How does a small helical protein hold on to a surface where oily side chains sit right beside charged ones? Covering the oily groups is favorable, but covering a charge means replacing the water around it. The site on this target, a DUF3313 domain-containing protein, posed that problem across several strands and their neighboring loops.

The target sequence: MRFSLSVPVLTLALLAAGCTSHVADKQQYSGFLGDYSQLQPEKSPSGKPTLRWVSPDYRDADYRGVVYTPVVYYPVPRPNARVSQQTLDEVRSYTDSQLKRAISERKPLVTQKGPQTLVVKTAITAVSAENKGMQFYEVVPVAAVVASTMAATGHRTQESALFLEVEAVDGQTGKPLIKVVRKAFGKPLPNSSTPITLNDLRPAIDEMVRDVVAFSTP

The starting binder, 64 residues with three helices: QLSVAEFAHRFLRDFLKENPDADPEEAFEEFKEYMRKNSGFAADEDGDEYLDMIFFIFFRLLRQ

Computed backbone of the complex, before any changes:
């Protein structure tokens, strides 16, 4: 497939020269975070690839409490043969309880936003099954659903996966301070028709939760 | 200077405009080639995992 786009990709970040100023598109993003342009590749505390941004103005010691908001799916999920509504409910509930506990180990949970509080907002943005060694997605409108179009290939090992997006904002001003996007893999799946369960995703959830406990900023 | 996310968003926007019915796997392979050439990502497991997350974000946003 050939692109008609002659975006000169290289050095031409010509974009950097001025074309980018024509395309101040930061408000084009309609995802959970609203603005993904600041995210950078980073390693999580467990050494896993993560996309994150921490405001240069953020100082952990300035914040004494967290207003924790329940984990949501974003966008609203649609169950299918691979991921039932029961699995979606169980995954959300487990992720929520584990993440809330992990955050409380770092800072006290408080019920009202205000000075020196962080408001933490979290979304599960996909639950997927991927062929091992290949990265492959079926996305929206069924954002919590992934199906391999290779379902008939029952010989390929798949891995369950979970995508998570987290934002922390200043509880007084609403200013974004921290954004994290990551993917973590769960247990192998025996074939492309086996329904995904919470037990399959538990290792992914636990990994992400451990990384929250160990999260640090300069 | 243009962020990695802005490179990715613009590339995928333009790619999907030209190829509105693109298979996600094909789109991902074209995206990886572009990013490796133009944004310095290594062709290794770590580089591919970063590109996977970036691709997922913008492919999803653009196909809504």
């Amino acid at each position: 497939m050939r692109f008609s786009l002659s975006v000169p990709v290289l050095t031409l970040a010509l974009l950097a020269a001025g074309c980018t100023s024509h395309v101040a598109d930061k408000q084009q993003y309609s995802g959970f975070l609203g603005d993904y342009s600041q995210l950078q590749p980073e390693k999580s505390p467990s050494g896993k690839p993560t996309l994150r941004w921490v405001s240069p103005d953020y100082r952990d010691a300035d914040y004494r409490g967290v207003v924790y908001t329940p984990v949501v799916y974003y966008p609203v999920p649609r169950p299918n043969a691979r991921v039932s509504q029961q699995t979606l409910d169980e995954v959300r509930s487990y992720t929520d309880s584990q993440l809330k506990r992990a955050i409380s180990e770092r800072k006290p949970l408080v019920t009202q936003k205000g000075p020196q509080t962080l408001v933490v907002k979290t979304a599960i943005t996909a639950v997927s099954a991927e062929n091992k060694g290949m990265q492959f997605y079926e996305v929206v409108p069924v954002a919590a659903v992934v199906a391999s179009t290779m379902a008939a290939t029952g010989h390929r090992t798949q891995e369950s996966a979970l995508f998570l997006e987290v934002e922390a904002v200043d509880g007084q001003t609403g200013k974004p301070l921290i954004k994290v996007v990551r993917k973590a893999f769960g247990k192998p799946l025996p074939n492309s028709s086996t329904p995904i369960t919470l037990n399959d995703l538990r290792p992914a959830i636990d990994e992400m939760v451990r990384d929250v406990v160990a999260f640090s900023t300069p | 200077q243009l962020s990695v996310a802005e490179f990715a968003h613009r590339f995928l926007r333009d790619f999907l405009k030209e190829n509105p019915d693109a298979d996600p796997e094909e789109a991902f392979e074209e995206f990886k080639e572009y990013m490796r050439k133009n944004s310095g990502f290594a062709a290794d497991e770590d580089g591919d995992e970063y590109l996977d997350m970036i691709f997922f974000i913008f492919f999803r946003l653009l196909r809504q």

All structures and changes in binding here were predicted, not measured. Each candidate carried one or more swaps in the parent, meaning the best binder up to that point.

The first candidate, F15W, enlarged a helix 1 residue that had no lasting contact with the target. Once the swap was made, the predicted interaction stayed about as it was, and the parent was kept. Trp15 made no steady contact either, which probably explains the indifference.

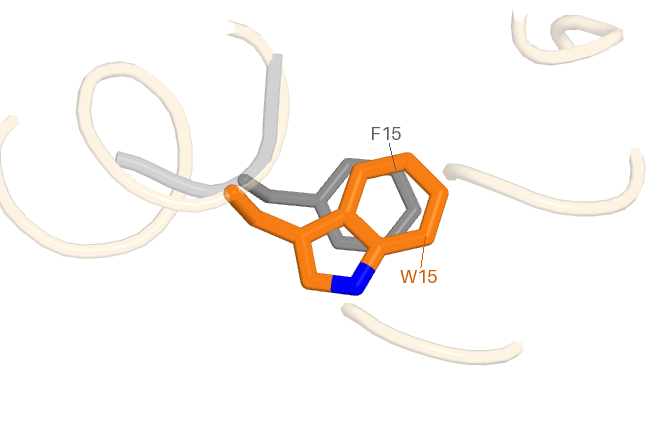
F15W, with the old side chain gray and the new one orange; target residues, blue in the close-ups, are too distant to appear here. Here and below, any dashes link polar atoms that lie close in one sampled model; a bond that most other predictions lack is treated as absent in the text.

E49L replaced a helix 3 glutamate that rested against the target's Pro49. With it, the design became a far tighter predicted binder and the new parent. Leu49 kept that contact and added the target's Lys183 and Phe185, while the binder's Ile57 reached target Phe163 in a shifted pose. Leucine likely suits the two rings and the lysine's hydrocarbon stem, where a carboxylate would be costly to bury.

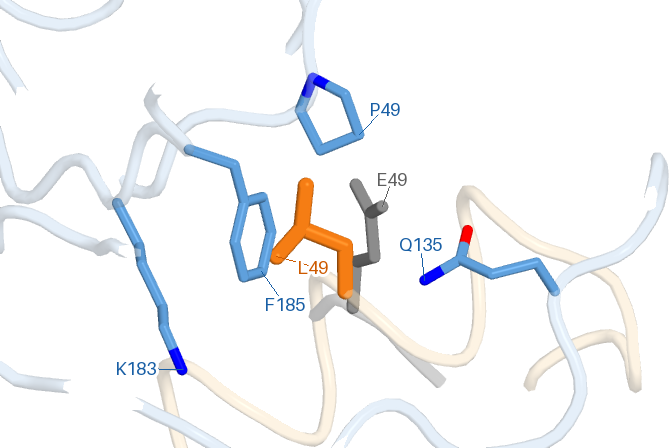
E49L beside target Pro49, Gln135, Lys183 and Phe185.

E45D shortened a helix 3 side chain with no regular target partner. Modelled affinity seemed about the same as the parent's, and the swap was dropped. Asp45 kept the negative charge and likewise found no partner.

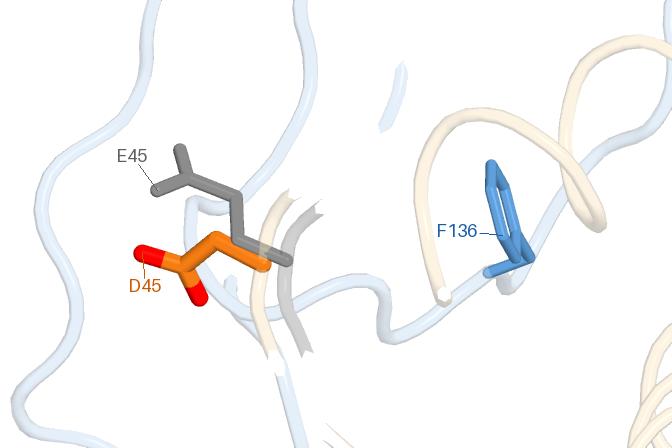
E45D with target Phe136.

E25L/Y50R/L61V changed Glu25, free of the target in helix 2, and two helix 3 residues. Tyr50 lay against the target's Pro41, Glu42 and Pro49 and hydrogen-bonded to the Glu42 backbone, while Leu61 touched target Tyr36. Owing to these swaps, the predicted complex weakened greatly. No reliable pose emerged, so the loss of the tyrosine's contacts is only a plausible cause.

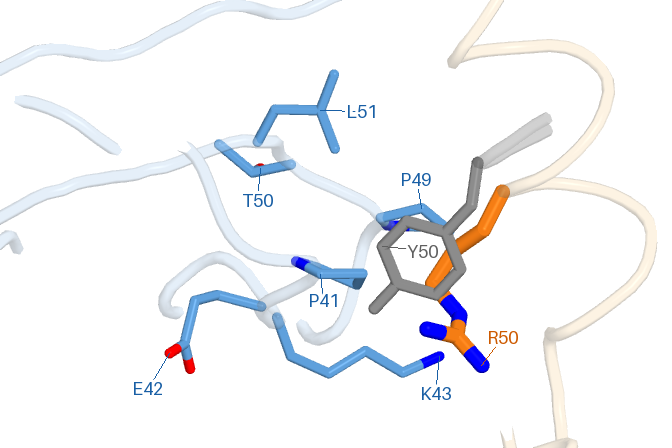
Y50R laid onto the parent's pose, near target Pro41, Glu42 and Pro49.

E25S/Y50L/L61W changed the same three residues, with the same contacts at stake. The computed change in binding was a large decrease. Leu50 still met the target's Pro41 and Pro49 but lost Glu42, and Trp61 touched target Tyr29 and Tyr36. Hydrophobicity alone may not replace tyrosine's reach and hydroxyl, though the bulky tryptophan could also have contributed.

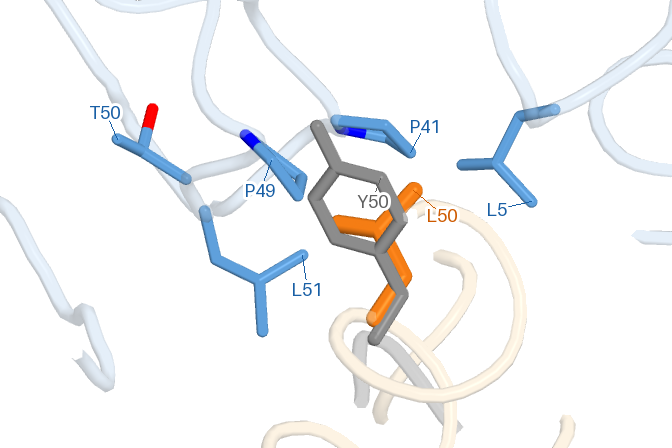
Y50L near target Pro41, Pro49, Thr50 and Leu51.

Y50D/F56Q/L62M altered that tyrosine again, along with Phe56, which sat on the target's Ala126 and Phe163, and Leu62, which had no steady partner. Once these were made, the predicted interaction was severely undermined. The binder could not be placed with confidence, perhaps because two aromatic contacts had been traded for polar groups.

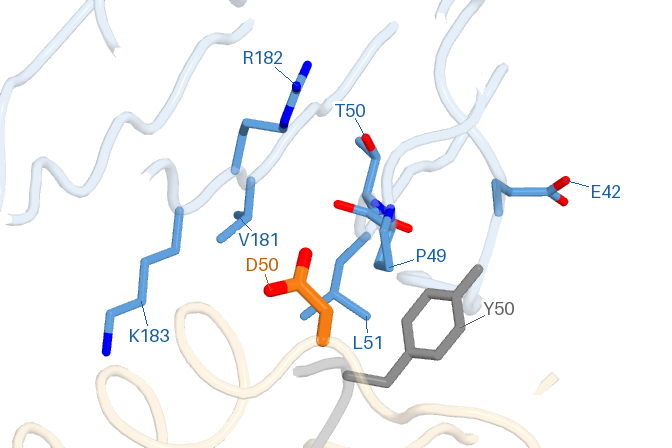
Y50D laid onto the parent's pose, near target Glu42, Pro49 and Leu51.

Y50D/F56M/L61M paired the same aspartate with methionines, replacing the ring on target Ala126 and Phe163 and the leucine on target Tyr36. The design became a much weaker predicted binder, again without a trustworthy pose. Keeping position 56 hydrophobic was evidently not enough in this combination.

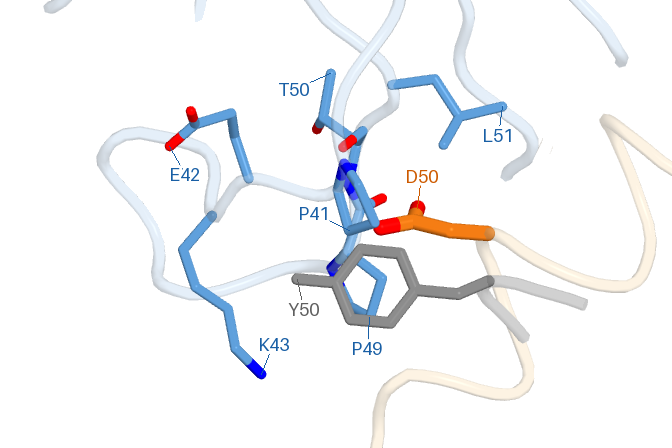
Y50D overlaid on the parent's pose, with target Pro41, Glu42, Lys43 and Pro49.

In F15Y/D52S/L62N, only Asp52 had been engaging the target, forming a salt bridge from helix 3 to its Lys183 while lying near its like-charged Glu130. Predicted affinity appeared lower than the parent's. Ser52 hydrogen-bonded to target Lys183 and Tyr137, and the other two new residues made no steady contact. The salt bridge may have been worth more than any relief from repulsion.

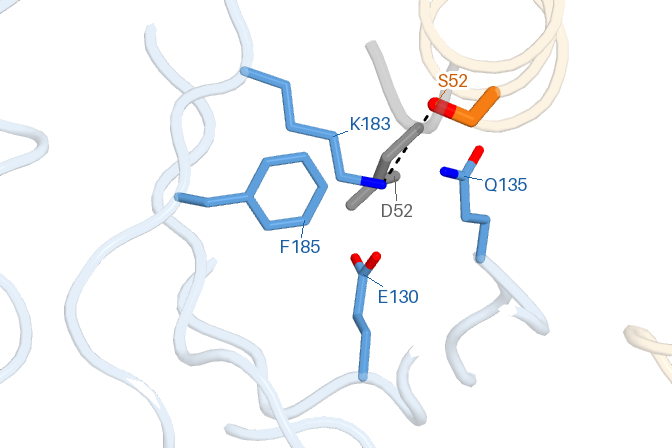
D52S among target Glu130, Gln135, Lys183 and Phe185.

A5I/E25D/E45L changed helix 1's Ala5, which touched target Ser37, and two glutamates without steady contacts. With these swaps, the modelled complex weakened sharply. Ile5 added target Tyr36, but the pose moved, and the binder's Asp52, Met53 and Ile54 each lost a packing contact. The local gain perhaps failed to offset a poorer seat for helix 3.

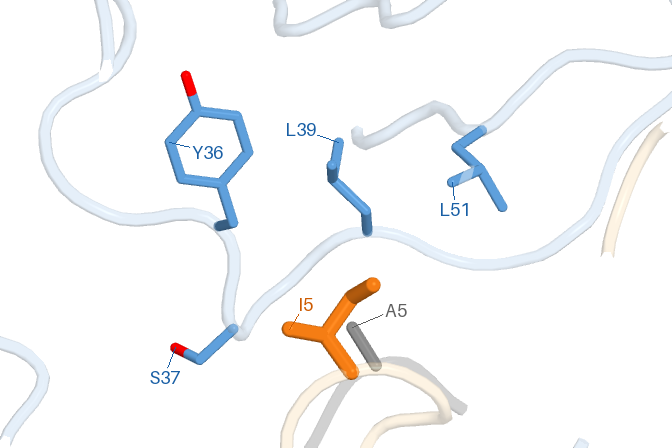
A5I near target Tyr36, Ser37, Leu39 and Leu51.

E45Q removed the charge from the unpartnered Glu45 while keeping its size. Computed binding decreased. Gln45 had no steady partner either, so direct contacts do not explain this. Since aspartate was tolerated and leucine appeared in a losing candidate, negative charge here may help at longer range or stabilize the helix.

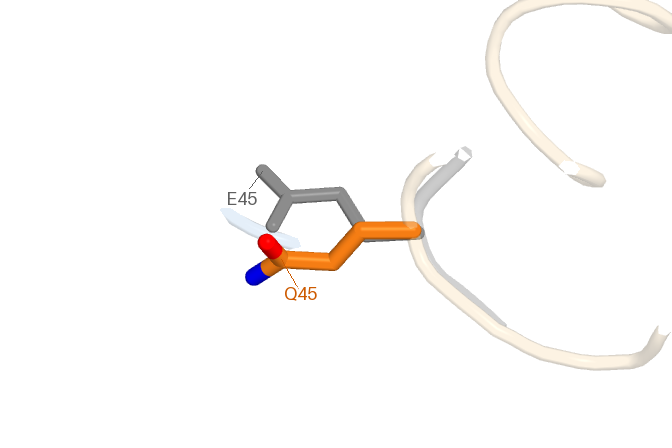
E45Q, with no target residue near enough to draw.

D52G/I54M/R60K changed three helix 3 contacts: Asp52's bridge to target Lys183, Ile54's packing against target Leu51, and Arg60's hydrogen bond and salt bridge to target Thr125 and Glu165. Once they were swapped, the predicted interaction was badly undermined. Met54 still met Leu51, but Gly52 held nothing and Lys60 only grazed its neighbors. Losing two polar anchors is a likely cause, and glycine also tends to loosen helices.

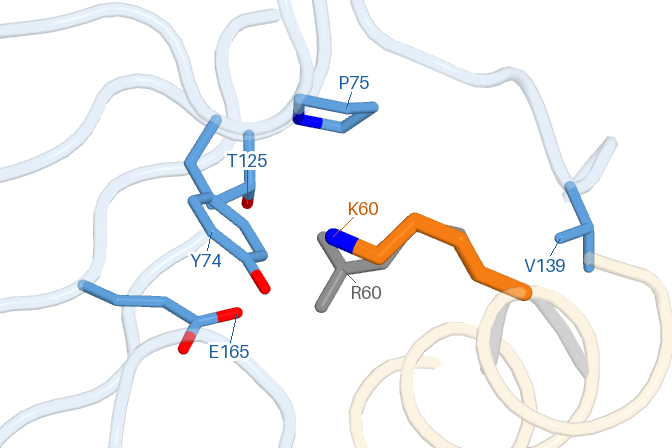
R60K near target Tyr74, Pro75, Thr125 and Glu165.

R60D, on its own, reversed the charge facing the target's Thr125 and Glu165. The binder became far weaker in the prediction. Asp60 lost both interactions and rested on target Pro141 instead. This region seems to prefer arginine's long, positive, hydrogen-donating side chain to a short acid.

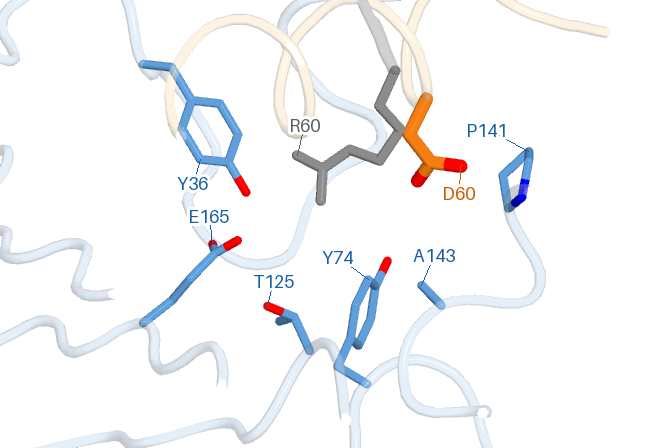
R60D with target Thr125, Pro141, Ala143 and Glu165.

L49Q/Y50S/F58Q put polar residues in place of Leu49 and Tyr50, which both touched target Pro49, and Phe58, which leaned on target Tyr36. Expected affinity fell far below the parent's. No dependable pose was found, plausibly because so much nonpolar surface disappeared at once.

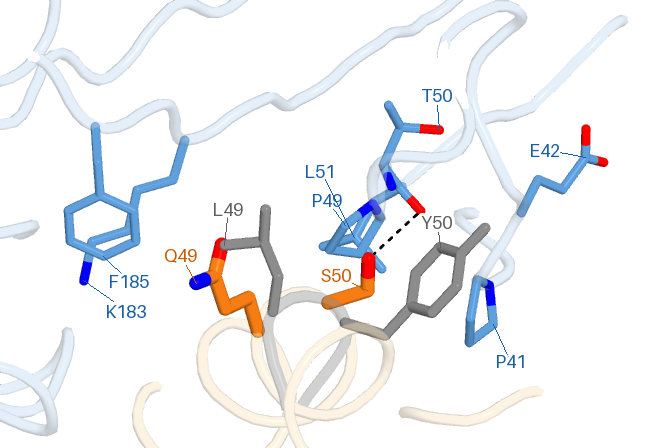
Y50S and L49Q with target Pro41, Pro49, Lys183 and Phe185.

I54M/F59M/L62N changed Ile54, on the target's Leu51, and two helix 3 residues without lasting contacts. Owing to this set, the predicted complex strengthened, and the candidate became the parent. Met54 stayed on Leu51, while Met59 and Asn62 found no partners. The pose shifted, but the contacts do not explain the gain, and no single swap can claim it.

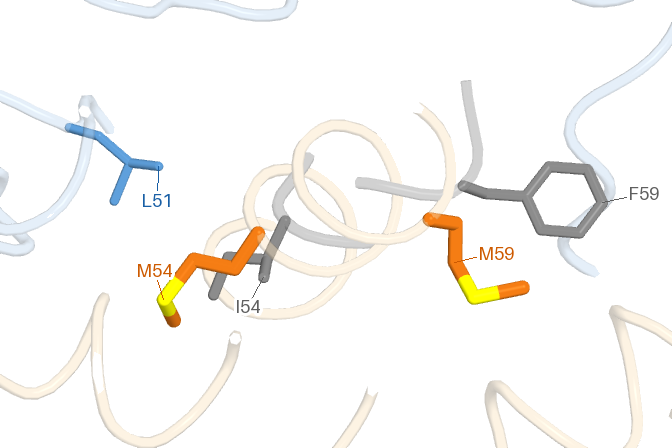
I54M and F59M with target Leu51.

L61H replaced a leucine that, in the new parent, nestled against the target's Tyr29, Ser30 and Tyr36. The predicted change was a decrease in binding. His61 retained only Tyr36, suggesting that a flat, more polar ring fitted this loop less well.

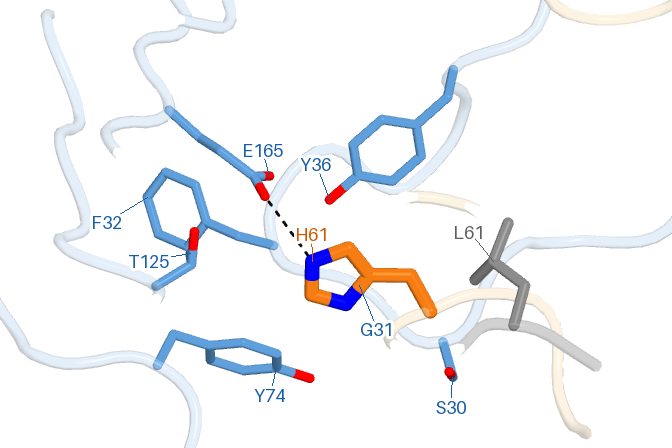
L61H near target Ser30, Gly31, Phe32 and Tyr36.

S3T/A5V/H9F changed the binder's N-terminal region. Ser3 hydrogen-bonded to the backbone of target Ser37, Ala5 touched that same residue, and His9 both packed against and hydrogen-bonded to target Tyr29. Once the swaps were made, the modelled interaction was strengthened, and all three were kept. Thr3 preserved the hydrogen bond and added packing, Val5 extended to target Leu39, and Phe9 merely brushed target Tyr36. A closer fit around Ser37 may have outweighed the lost histidine contacts, although the swaps were not tested separately.

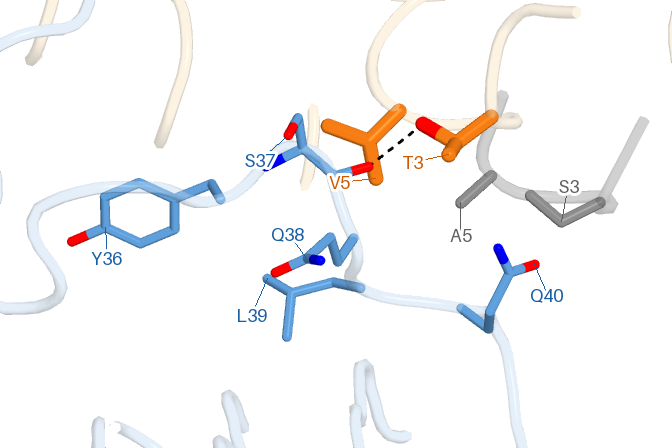
A5V and S3T along target Tyr36, Ser37, Gln38 and Leu39.

That candidate was the best overall, carrying S3T/A5V/H9F/E49L/I54M/F59M/L62N. It was predicted to bind far better than the start, with a confidently modelled interface.

Its sequence: QLTVVEFAFRFLRDFLKENPDADPEEAFEEFKEYMRKNSGFAADEDGDLYLDMMFFIFMRLNRQ

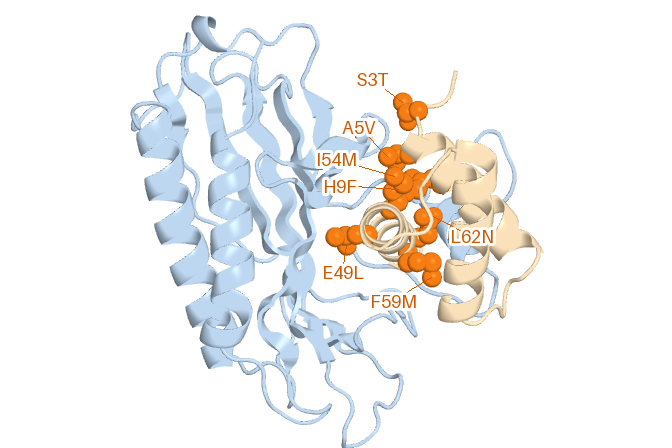
The final complex, with the target pale blue, the binder pale orange and side chains changed from the start as orange spheres.

For this target, the predictions favored a hydrophobic face on helix 3, held by a few polar anchors. The clearest gain was leucine at binder position 49, against the target's Pro49, Lys183 and Phe185. The binder's Met53, Met54, Phe56 and Ile57 continued that face over target Leu51, Ala126, Phe163 and Val181, and Leu61 covered target Tyr36. Modest branched residues at binder positions 3 and 5 appeared to suit the target's Ser37 loop.

The favored anchors were Tyr50, bonded to the backbone of target Glu42, Asp52, paired with target Lys183, and Arg60, which began beside target Glu165 and ended up bonded to the backbones of its Thr125, Pro141 and Ala143. Single swaps argued against an acid at binder position 49 or 60, histidine at 61, and neutralizing position 45. Combined swaps also suggested, less directly, leaving Tyr50, Asp52 and Phe56 in place.